How can a small protein grip a patch of β-sheet that mixes backbone groups seeking hydrogen bonds, greasy aromatic rings and charges of both signs? That is the problem posed by this site on a bacterial phage protein. Every effect on binding described here, like every structure, is calculated rather than measured.

Target: MTREEILALKPGKAFNVCVSEMIMGNRVVTDAIFGETEIYLSEHGETVFGRLQPYSEELTSARLVILKMADLGYTEASLWENEERPDVICRAALLTILDEQKGKKKRRSGAKLHIVK

Starting minibinder: MEEEEVLEIYNDEPFGTVEIRKKTTRLGGDQLVEEYLLFANVDGRKFVFESEDPEYVLKNISFFFFLVRLALEEEQ

The predicted pose of the binder on its target:
């Protein structure tokens, strides 16, 4: 996904699917009757199904993106905690992911802590 | 903190026992989130259907079973 494509995203389903897949790490399944469903494997080995969250449209959902980015070790997430526009949060997060993939930009040491499972 | 309470248990013939659970999660700043979950265990495989909208979860039990079948078929 290019920077231009990210900048052109409008609040809505396509933006939400992009966020779900690229940031939240979900698989998204589309059904003609029931719409989009997020699928992921929990820490406890459970296959979890949830309705596609309106990440780009609702602040409550966009804050999940902030939490996820912090969990992934992106210190930029703290800069977004006072932002109230869901699409701005989501776009900033996608651009941060893109910049890491393209620029060899390293995540900072504060996010190194991992545990065995 | 998270707490789960089993509200209802019923049998669905091909999948056995299905549970409806209520999960309560305490967030910072004195906020409390309540969610309703559907839970199924199919031959040791655990499936959960969750949403921040409890009405959606409870109204779409048949869709949950469709998703479970889809996931099981993809394993093969």
């Amino acid at each position: 996904m290019t920077r231009e494509e990210i900048l052109a995203l409008k609040p809505g389903k396509a933006f939400n699917v992009c966020v779900s897949e690229m940031i939240m790490g979900n698989r998204v399944v589309t059904d003609a009757i029931f719409g989009e469903t997020e699928i992921y494997l929990s820490e406890h080995g459970e296959t979890v199904f949830g309705r596609l969250q309106p990440y780009s449209e609702e602040l409550t959902s966009a804050r999940l993106v902030i939490l996820k980015m912090a969990d992934l070790g992106y210190t930029e997430a703290s800069l977004w905690e006072n932002e109230e526009r869901p699409d701005v949060i989501c776009r900033a997060a996608l651009l941060t992911i893109l910049d890491e993939q393209k620029g060899k930009k390293k995540r900072r040491s504060g996010a190194k802590l991992h545990i065995v499972k | 903190m998270e707490e789960e309470e089993v509200l209802e248990i019923y049998n669905d013939e091909p999948f056995g026992t299905v549970e409806i659970r209520k999960k309560t999660t305490r967030l910072g700043g004195d906020q409390l989130v309540e969610e309703y979950l559907l839970f199924a265990n199919v031959d040791g495989r655990k499936f959960v259907f969750e949403s921040e909208d409890p009405e959606y979860v409870l109204k779409n039990i048949s869709f949950f079973f469709f998703l479970v079948r889809l996931a099981l078929e993809e394993e093969q």

The binder pairs its fourth strand with the target's strand at Thr47 and Phe49, and lays its helix alongside. Each variant is compared with the template, the best design so far. Substitutions are always in the binder, and target residues are labelled as such.

What happens with Val48 to Phe, Glu50 to Gly, Tyr56 to Trp and Phe63 to Ile?

Result: Predicted binding is much weaker, with no reliable placement of the binder. Val48 and Glu50 pair with the target's backbone in the template, so flexible glycine may loosen the strand, but any of the four substitutions could be responsible.

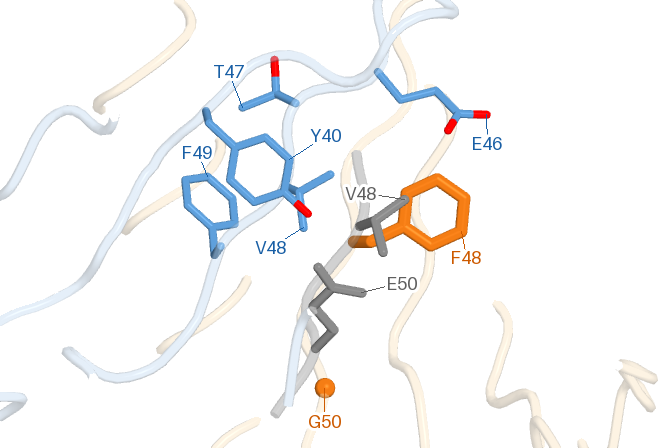
Val48 to Phe and Glu50 to Gly near target Tyr40 and Glu46 through Phe49, with old side chains gray, new ones orange and target residues blue. The close-ups each come from a single predicted structure, whose polar contacts are dashed; the description keeps to bonds found in a majority of the models.

How about Lys46 to Met, Phe47 to Trp, Phe49 to Met and Leu67 to Tyr?

Result: Computed binding drops sharply, and the docking becomes uncertain. The original residues at 47, 49 and 67 all touch target Phe49, so reshaping them together plausibly spoils the fit around that ring.

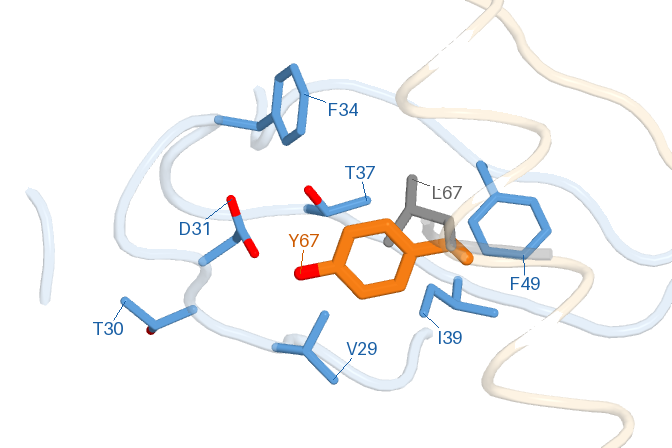
Leu67 to Tyr near target Val29, Thr37 and Phe49.

What do Glu50 to Val, on the pairing strand, and Glu52 to Lys, in the following loop, do?

Result: Predicted binding is stronger, and this becomes the template. Position 50 gives up a hydrogen bond to target Tyr40 and packing on target Val48, but keeps its backbone bond to target Phe49. Neither residue at 52 makes lasting contact. The contacts leave the gain unexplained, though valine's preference for strands may help.

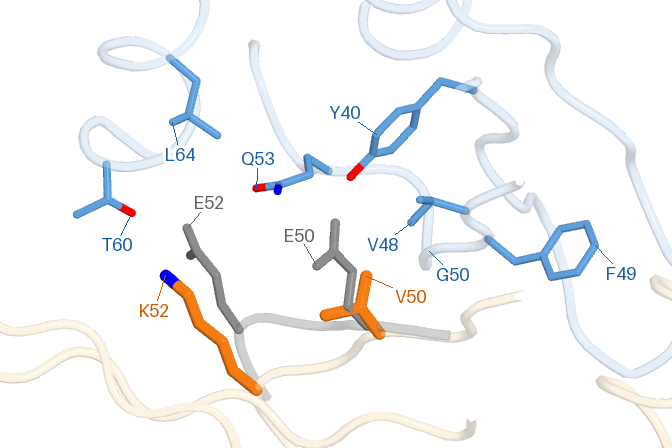
Glu50 to Val and Glu52 to Lys near target Tyr40, Val48 and Phe49.

What follows from Arg45 to Thr with Phe63 to Val?

Result: Computed binding falls steeply, leaving no dependable model of the complex. Arg45 hydrogen-bonds to target Thr47, and Phe63 reaches from the helix to target Asp31 and Phe34. The shorter replacements may fall short of these partners.

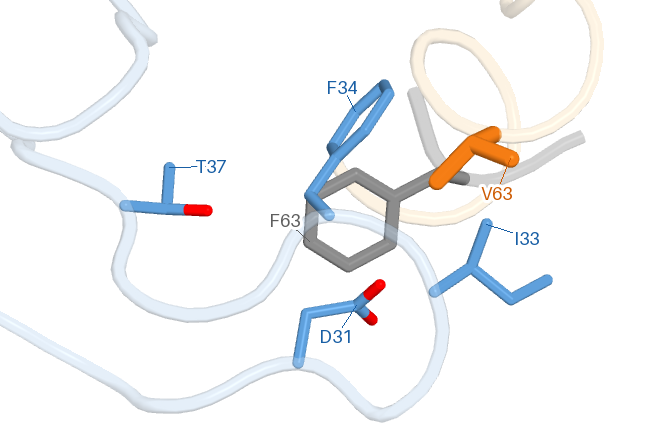
Phe63 to Val near target Asp31 and Phe34.

And Phe47 to Ser, Leu67 to Tyr, Val68 to Tyr and Glu74 to Asp?

Result: Predicted binding is far weaker, and the binder's position is unresolved. Around target Phe49, one ring is removed and two aliphatic side chains become bulky, probably disrupting the packing. Aspartate may also be too short for Glu74's salt bridge to target Arg27.

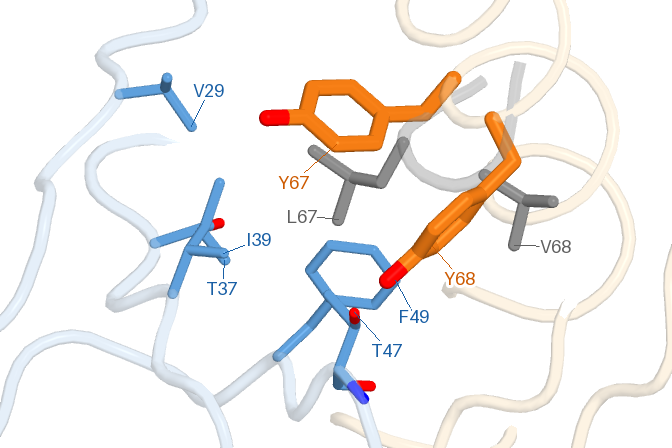
Leu67 to Tyr and Val68 to Tyr, laid onto the template's pose, near target Thr47 and Phe49.

What comes of Val48 to Trp on the strand and Ala71 to Val on the helix?

Result: Computed binding goes up, and both are carried forward. Trp48 keeps the backbone pairing, hydrogen-bonds to target Glu46 where valine only packed, and rests on target Val48. Val71 reaches target Phe49, which alanine did not. Either could supply the gain.

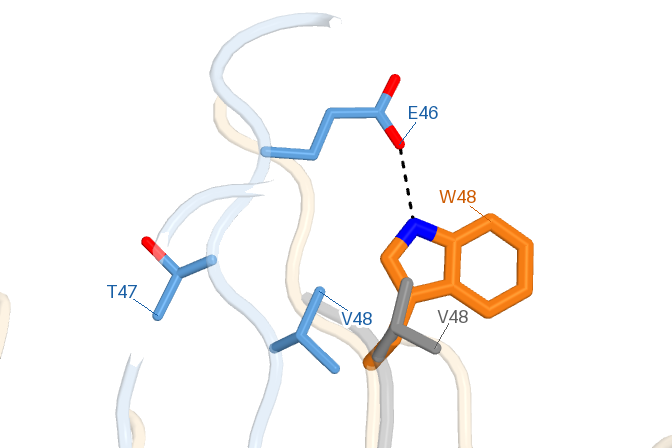
Val48 to Trp beside target Glu46, Thr47 and Val48.

How does the template take Phe49 to Ile with Leu70 to Met?

Result: Predicted binding is weaker. Ile49 still meets target Phe49, but ring-against-ring packing is gone, which may be the cost. Met70, like leucine, only grazes target Arg27 and Val29, and also brushes target Ile39.

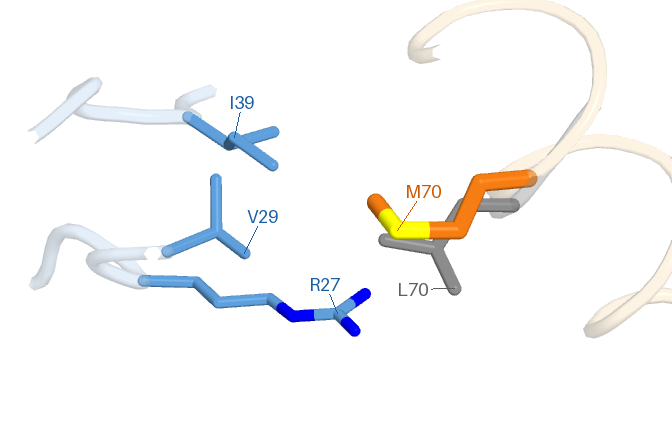
Leu70 to Met near target Arg27, Val29 and Ile39.

What about Glu3 to Val, on the first strand, with Lys52 to Glu?

Result: Computed binding is essentially unchanged, and the template stays. Neither position holds on to the target, although Val50 now touches target Val48. Reversing the charge at 52 without apparent cost suggests that Val50 drove the earlier gain.

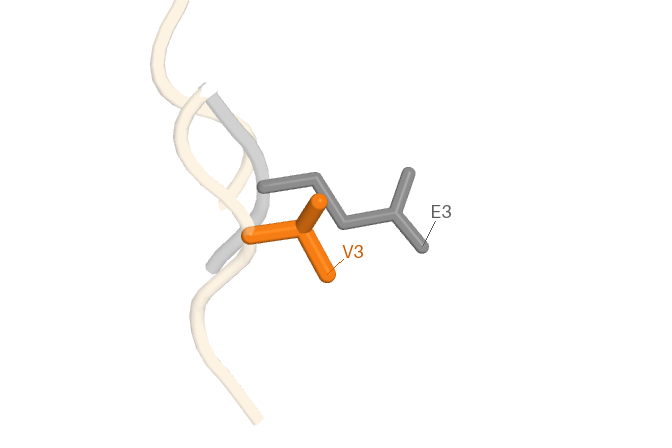
Glu3 to Val, with no target residue near enough to draw.

What is the effect of Arg45 to Ile and Tyr56 to Arg?

Result: Computed binding goes down a long way. Ile45 cannot offer arginine's hydrogen bond to target Thr47. Tyr56 packs on target Arg51 and bonds to the backbone of target Phe34, while Arg56 does neither, perhaps repelled by the target's like charge.

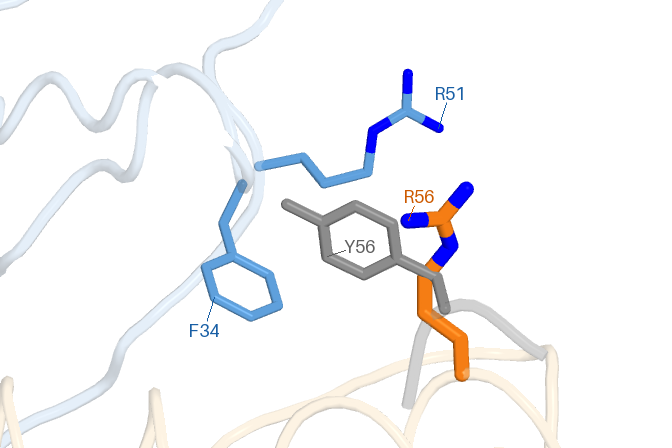
Tyr56 to Arg near target Phe34 and Arg51.

Suppose the helix takes Phe64 to Leu and Leu67 to Arg?

Result: Predicted binding is much weaker, and no trustworthy pose emerges. Both original residues lie against target Phe49. Shrinking one and charging the other probably undermines this hydrophobic cluster.

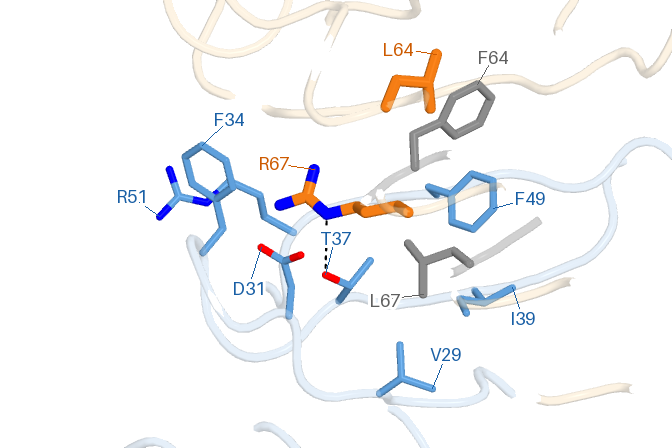
Phe64 to Leu and Leu67 to Arg near target Phe34, Thr37 and Phe49.

What do Pro14 to Lys, Lys46 to Arg, Trp48 to Val and Lys52 to Glu do together?

Result: Computed binding rises, giving a new template. Arg46 keeps lysine's contacts and adds a salt bridge to target Glu46. Val48 loses tryptophan's hydrogen bond but packs on target Glu46 and Val48, so the large ring appears dispensable. Loop positions 14 and 52 make no stable contact, while binder Asp53 gains a salt bridge to target Arg51. The ion pairs are a plausible, unproven explanation.

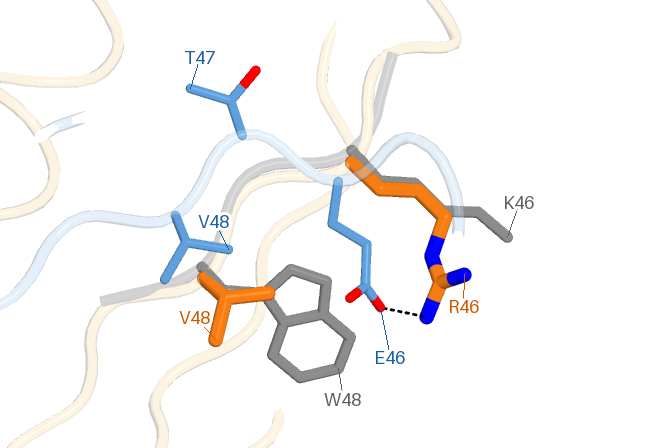
Trp48 to Val and Lys46 to Arg beside target Glu46, Thr47 and Val48.

What happens with Phe49 to Ile and Phe63 to Gly?

Result: Predicted binding weakens greatly. Gly63 loses target Asp31 and only skims target Ile33 and Phe34. Ile49 touches target Phe34 as well as Phe49, and nearby helix residues find new partners, but these evidently cannot replace two rings. Glycine may also destabilize the helix.

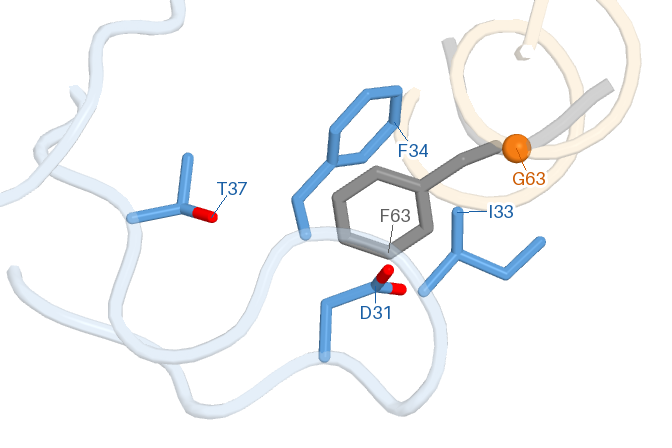
Phe63 to Gly near target Asp31, Ile33 and Phe34.

How do Tyr56 to Leu and Leu70 to Met fare?

Result: Computed binding goes down. Leu56 still packs on target Arg51 but has no hydroxyl for the backbone of target Phe34, and binder Asp53 loses its salt bridge. Met70 sits more closely on target Val29, apparently without compensating.

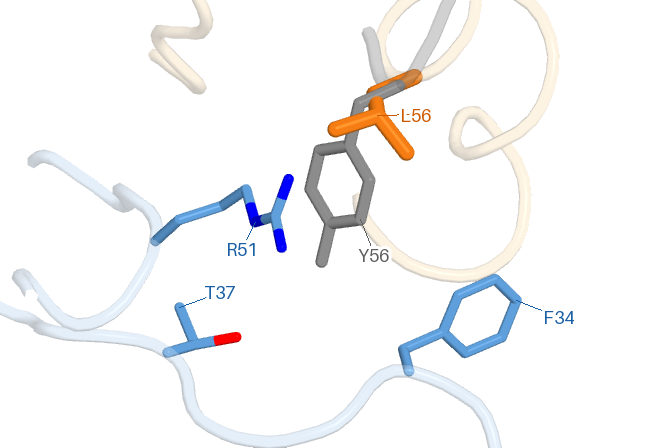
Tyr56 to Leu near target Phe34 and Arg51.

What about Phe39 to Lys, on the third strand, with Phe66 to Ala, on the helix?

Result: Predicted binding is stronger, and the template takes both. Phe39 hardly reaches target Glu46, whereas Lys39 forms a salt bridge with it. Position 66 has no persistent contact either way, so the charge pair is the likelier cause, though it is not tested alone.

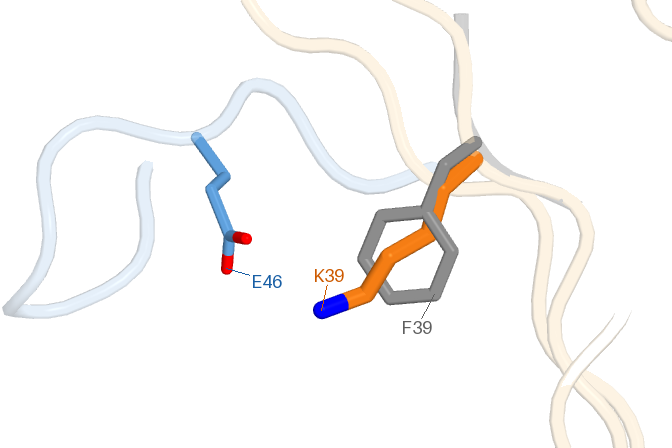
Phe39 to Lys beside target Glu46.

What follows from Asn60 to Asp and Phe63 to Ala?

Result: Computed binding falls sharply. Position 60 shifts from target Phe34 to Ile33, and Ala63 touches both but loses target Asp31. Binder Asp53's salt bridge also goes. A methyl group probably fills the ring's space poorly, and the added negative charge may sit badly near target Asp31.

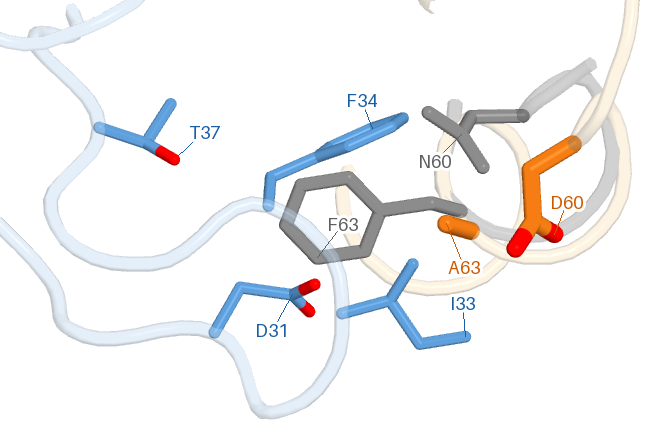
Phe63 to Ala and Asn60 to Asp near target Asp31, Ile33 and Phe34.

And the helix neighbors Tyr56 to Leu and Val57 to Leu?

Result: Predicted binding is far weaker. This time Leu56 loses target Arg51 altogether, as does binder Asp53. Position 57 has no regular target contact before or after, so any effect of it is probably indirect.

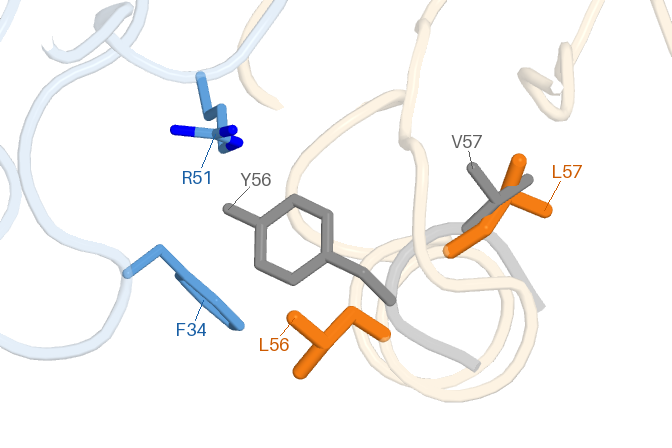
Tyr56 to Leu and Val57 to Leu near target Phe34 and Arg51.

What do Phe49 to Ile and Phe63 to Gly do now that the template carries Lys39?

Result: Computed binding again drops steeply. Gly63 scarcely reaches the target's loop, and the neighboring residues rearrange as before. The added lysine seemingly cannot offset the missing aromatic packing.

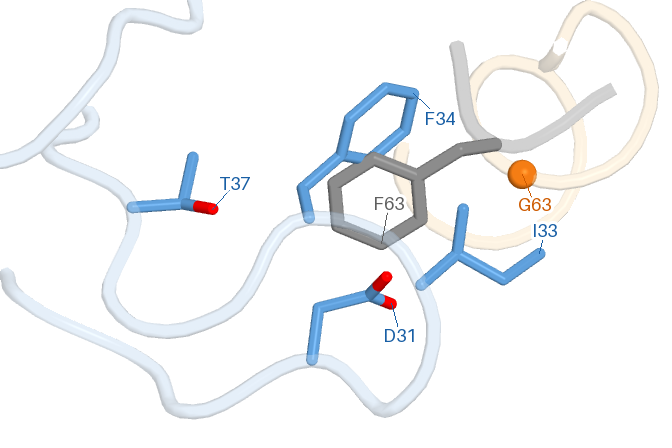
Phe63 to Gly beside target Asp31, Ile33 and Phe34.

What if Phe49 to Ile comes with Ser62 to Asp?

Result: Predicted binding is weaker. Ile49 only grazes target Phe49, and binder Asp53's salt bridge disappears, although Leu67 picks up target Thr37. Position 62 does not engage the target, which points toward the lost ring.

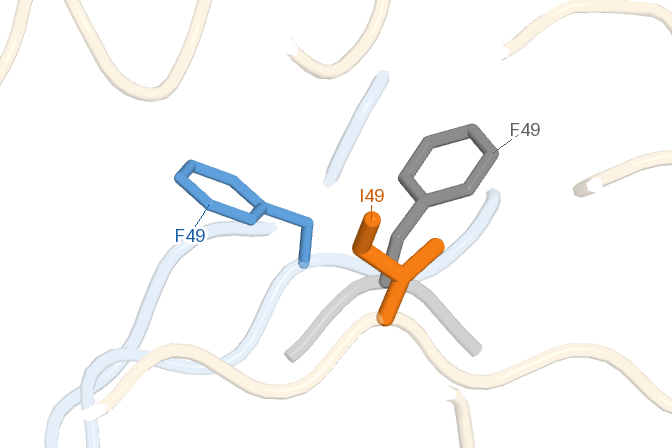
Phe49 to Ile beside target Phe49.

How about Arg45 to Val, Phe49 to Leu, Val50 to His and Phe64 to Leu?

Result: Computed binding goes down heavily. Val45 loses the hydrogen bond to target Thr47. Leu49 still meets target Phe49, but Leu64 does not, and Phe63 slips off target Asp31. His50 keeps the backbone pairing and adds contact with target Gly50. The losses probably accumulate.

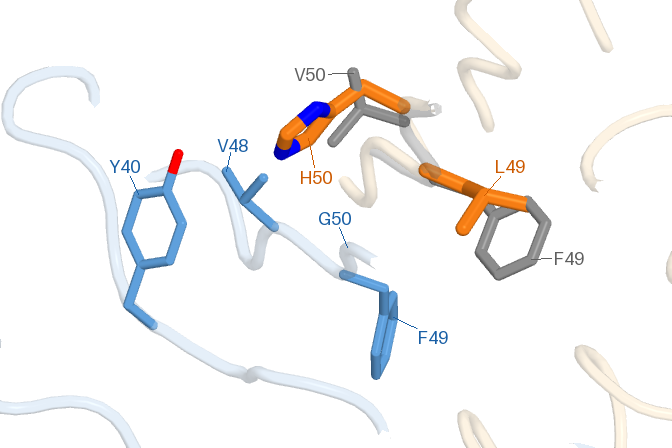
Val50 to His and Phe49 to Leu near target Val48, Phe49 and Gly50.

The best design overall is the variant that introduces Lys39 and Ala66. It also carries Pro14 to Lys, Lys46 to Arg, Glu50 to Val and Ala71 to Val. Its interface is confidently modelled, and its predicted binding is far stronger than the starting design's.

Final sequence: MEEEEVLEIYNDEKFGTVEIRKKTTRLGGDQLVEEYLLKANVDGRRFVFVSEDPEYVLKNISFFFALVRLVLEEEQ

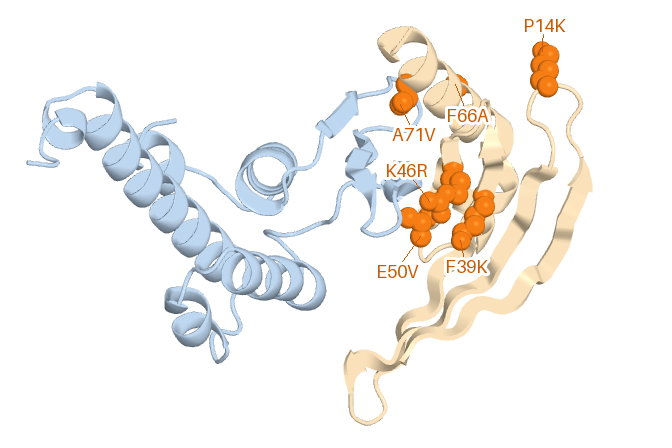
The final complex, with the target pale blue, the binder pale orange and side chains that differ from the start as orange spheres.

So what does this target want? The predictions favor a strand whose positions 46, 48 and 50 pair with the backbone of target Thr47 and Phe49, with valine serving well at 48 and 50. They favor a hydrophobic pocket for target Phe49, built from binder Phe47, Phe49, Phe64, Leu67, Val68 and Val71. On the helix, they favor aromatic rings: Phe63 against target Asp31 and Phe34, and Tyr56 against target Arg51.

Around this core, the preferred side chains are complementary: Lys39 and Arg46 for target Glu46, Asp53 for target Arg51, Glu74 for target Arg27, and Arg45 to hydrogen-bond with target Thr47. Although the substitutions all come in groups, the predictions consistently disfavor variants that shrink the rings at 49, 63 or 64, replace Tyr56 or Arg45, or put bulk or charge at 67.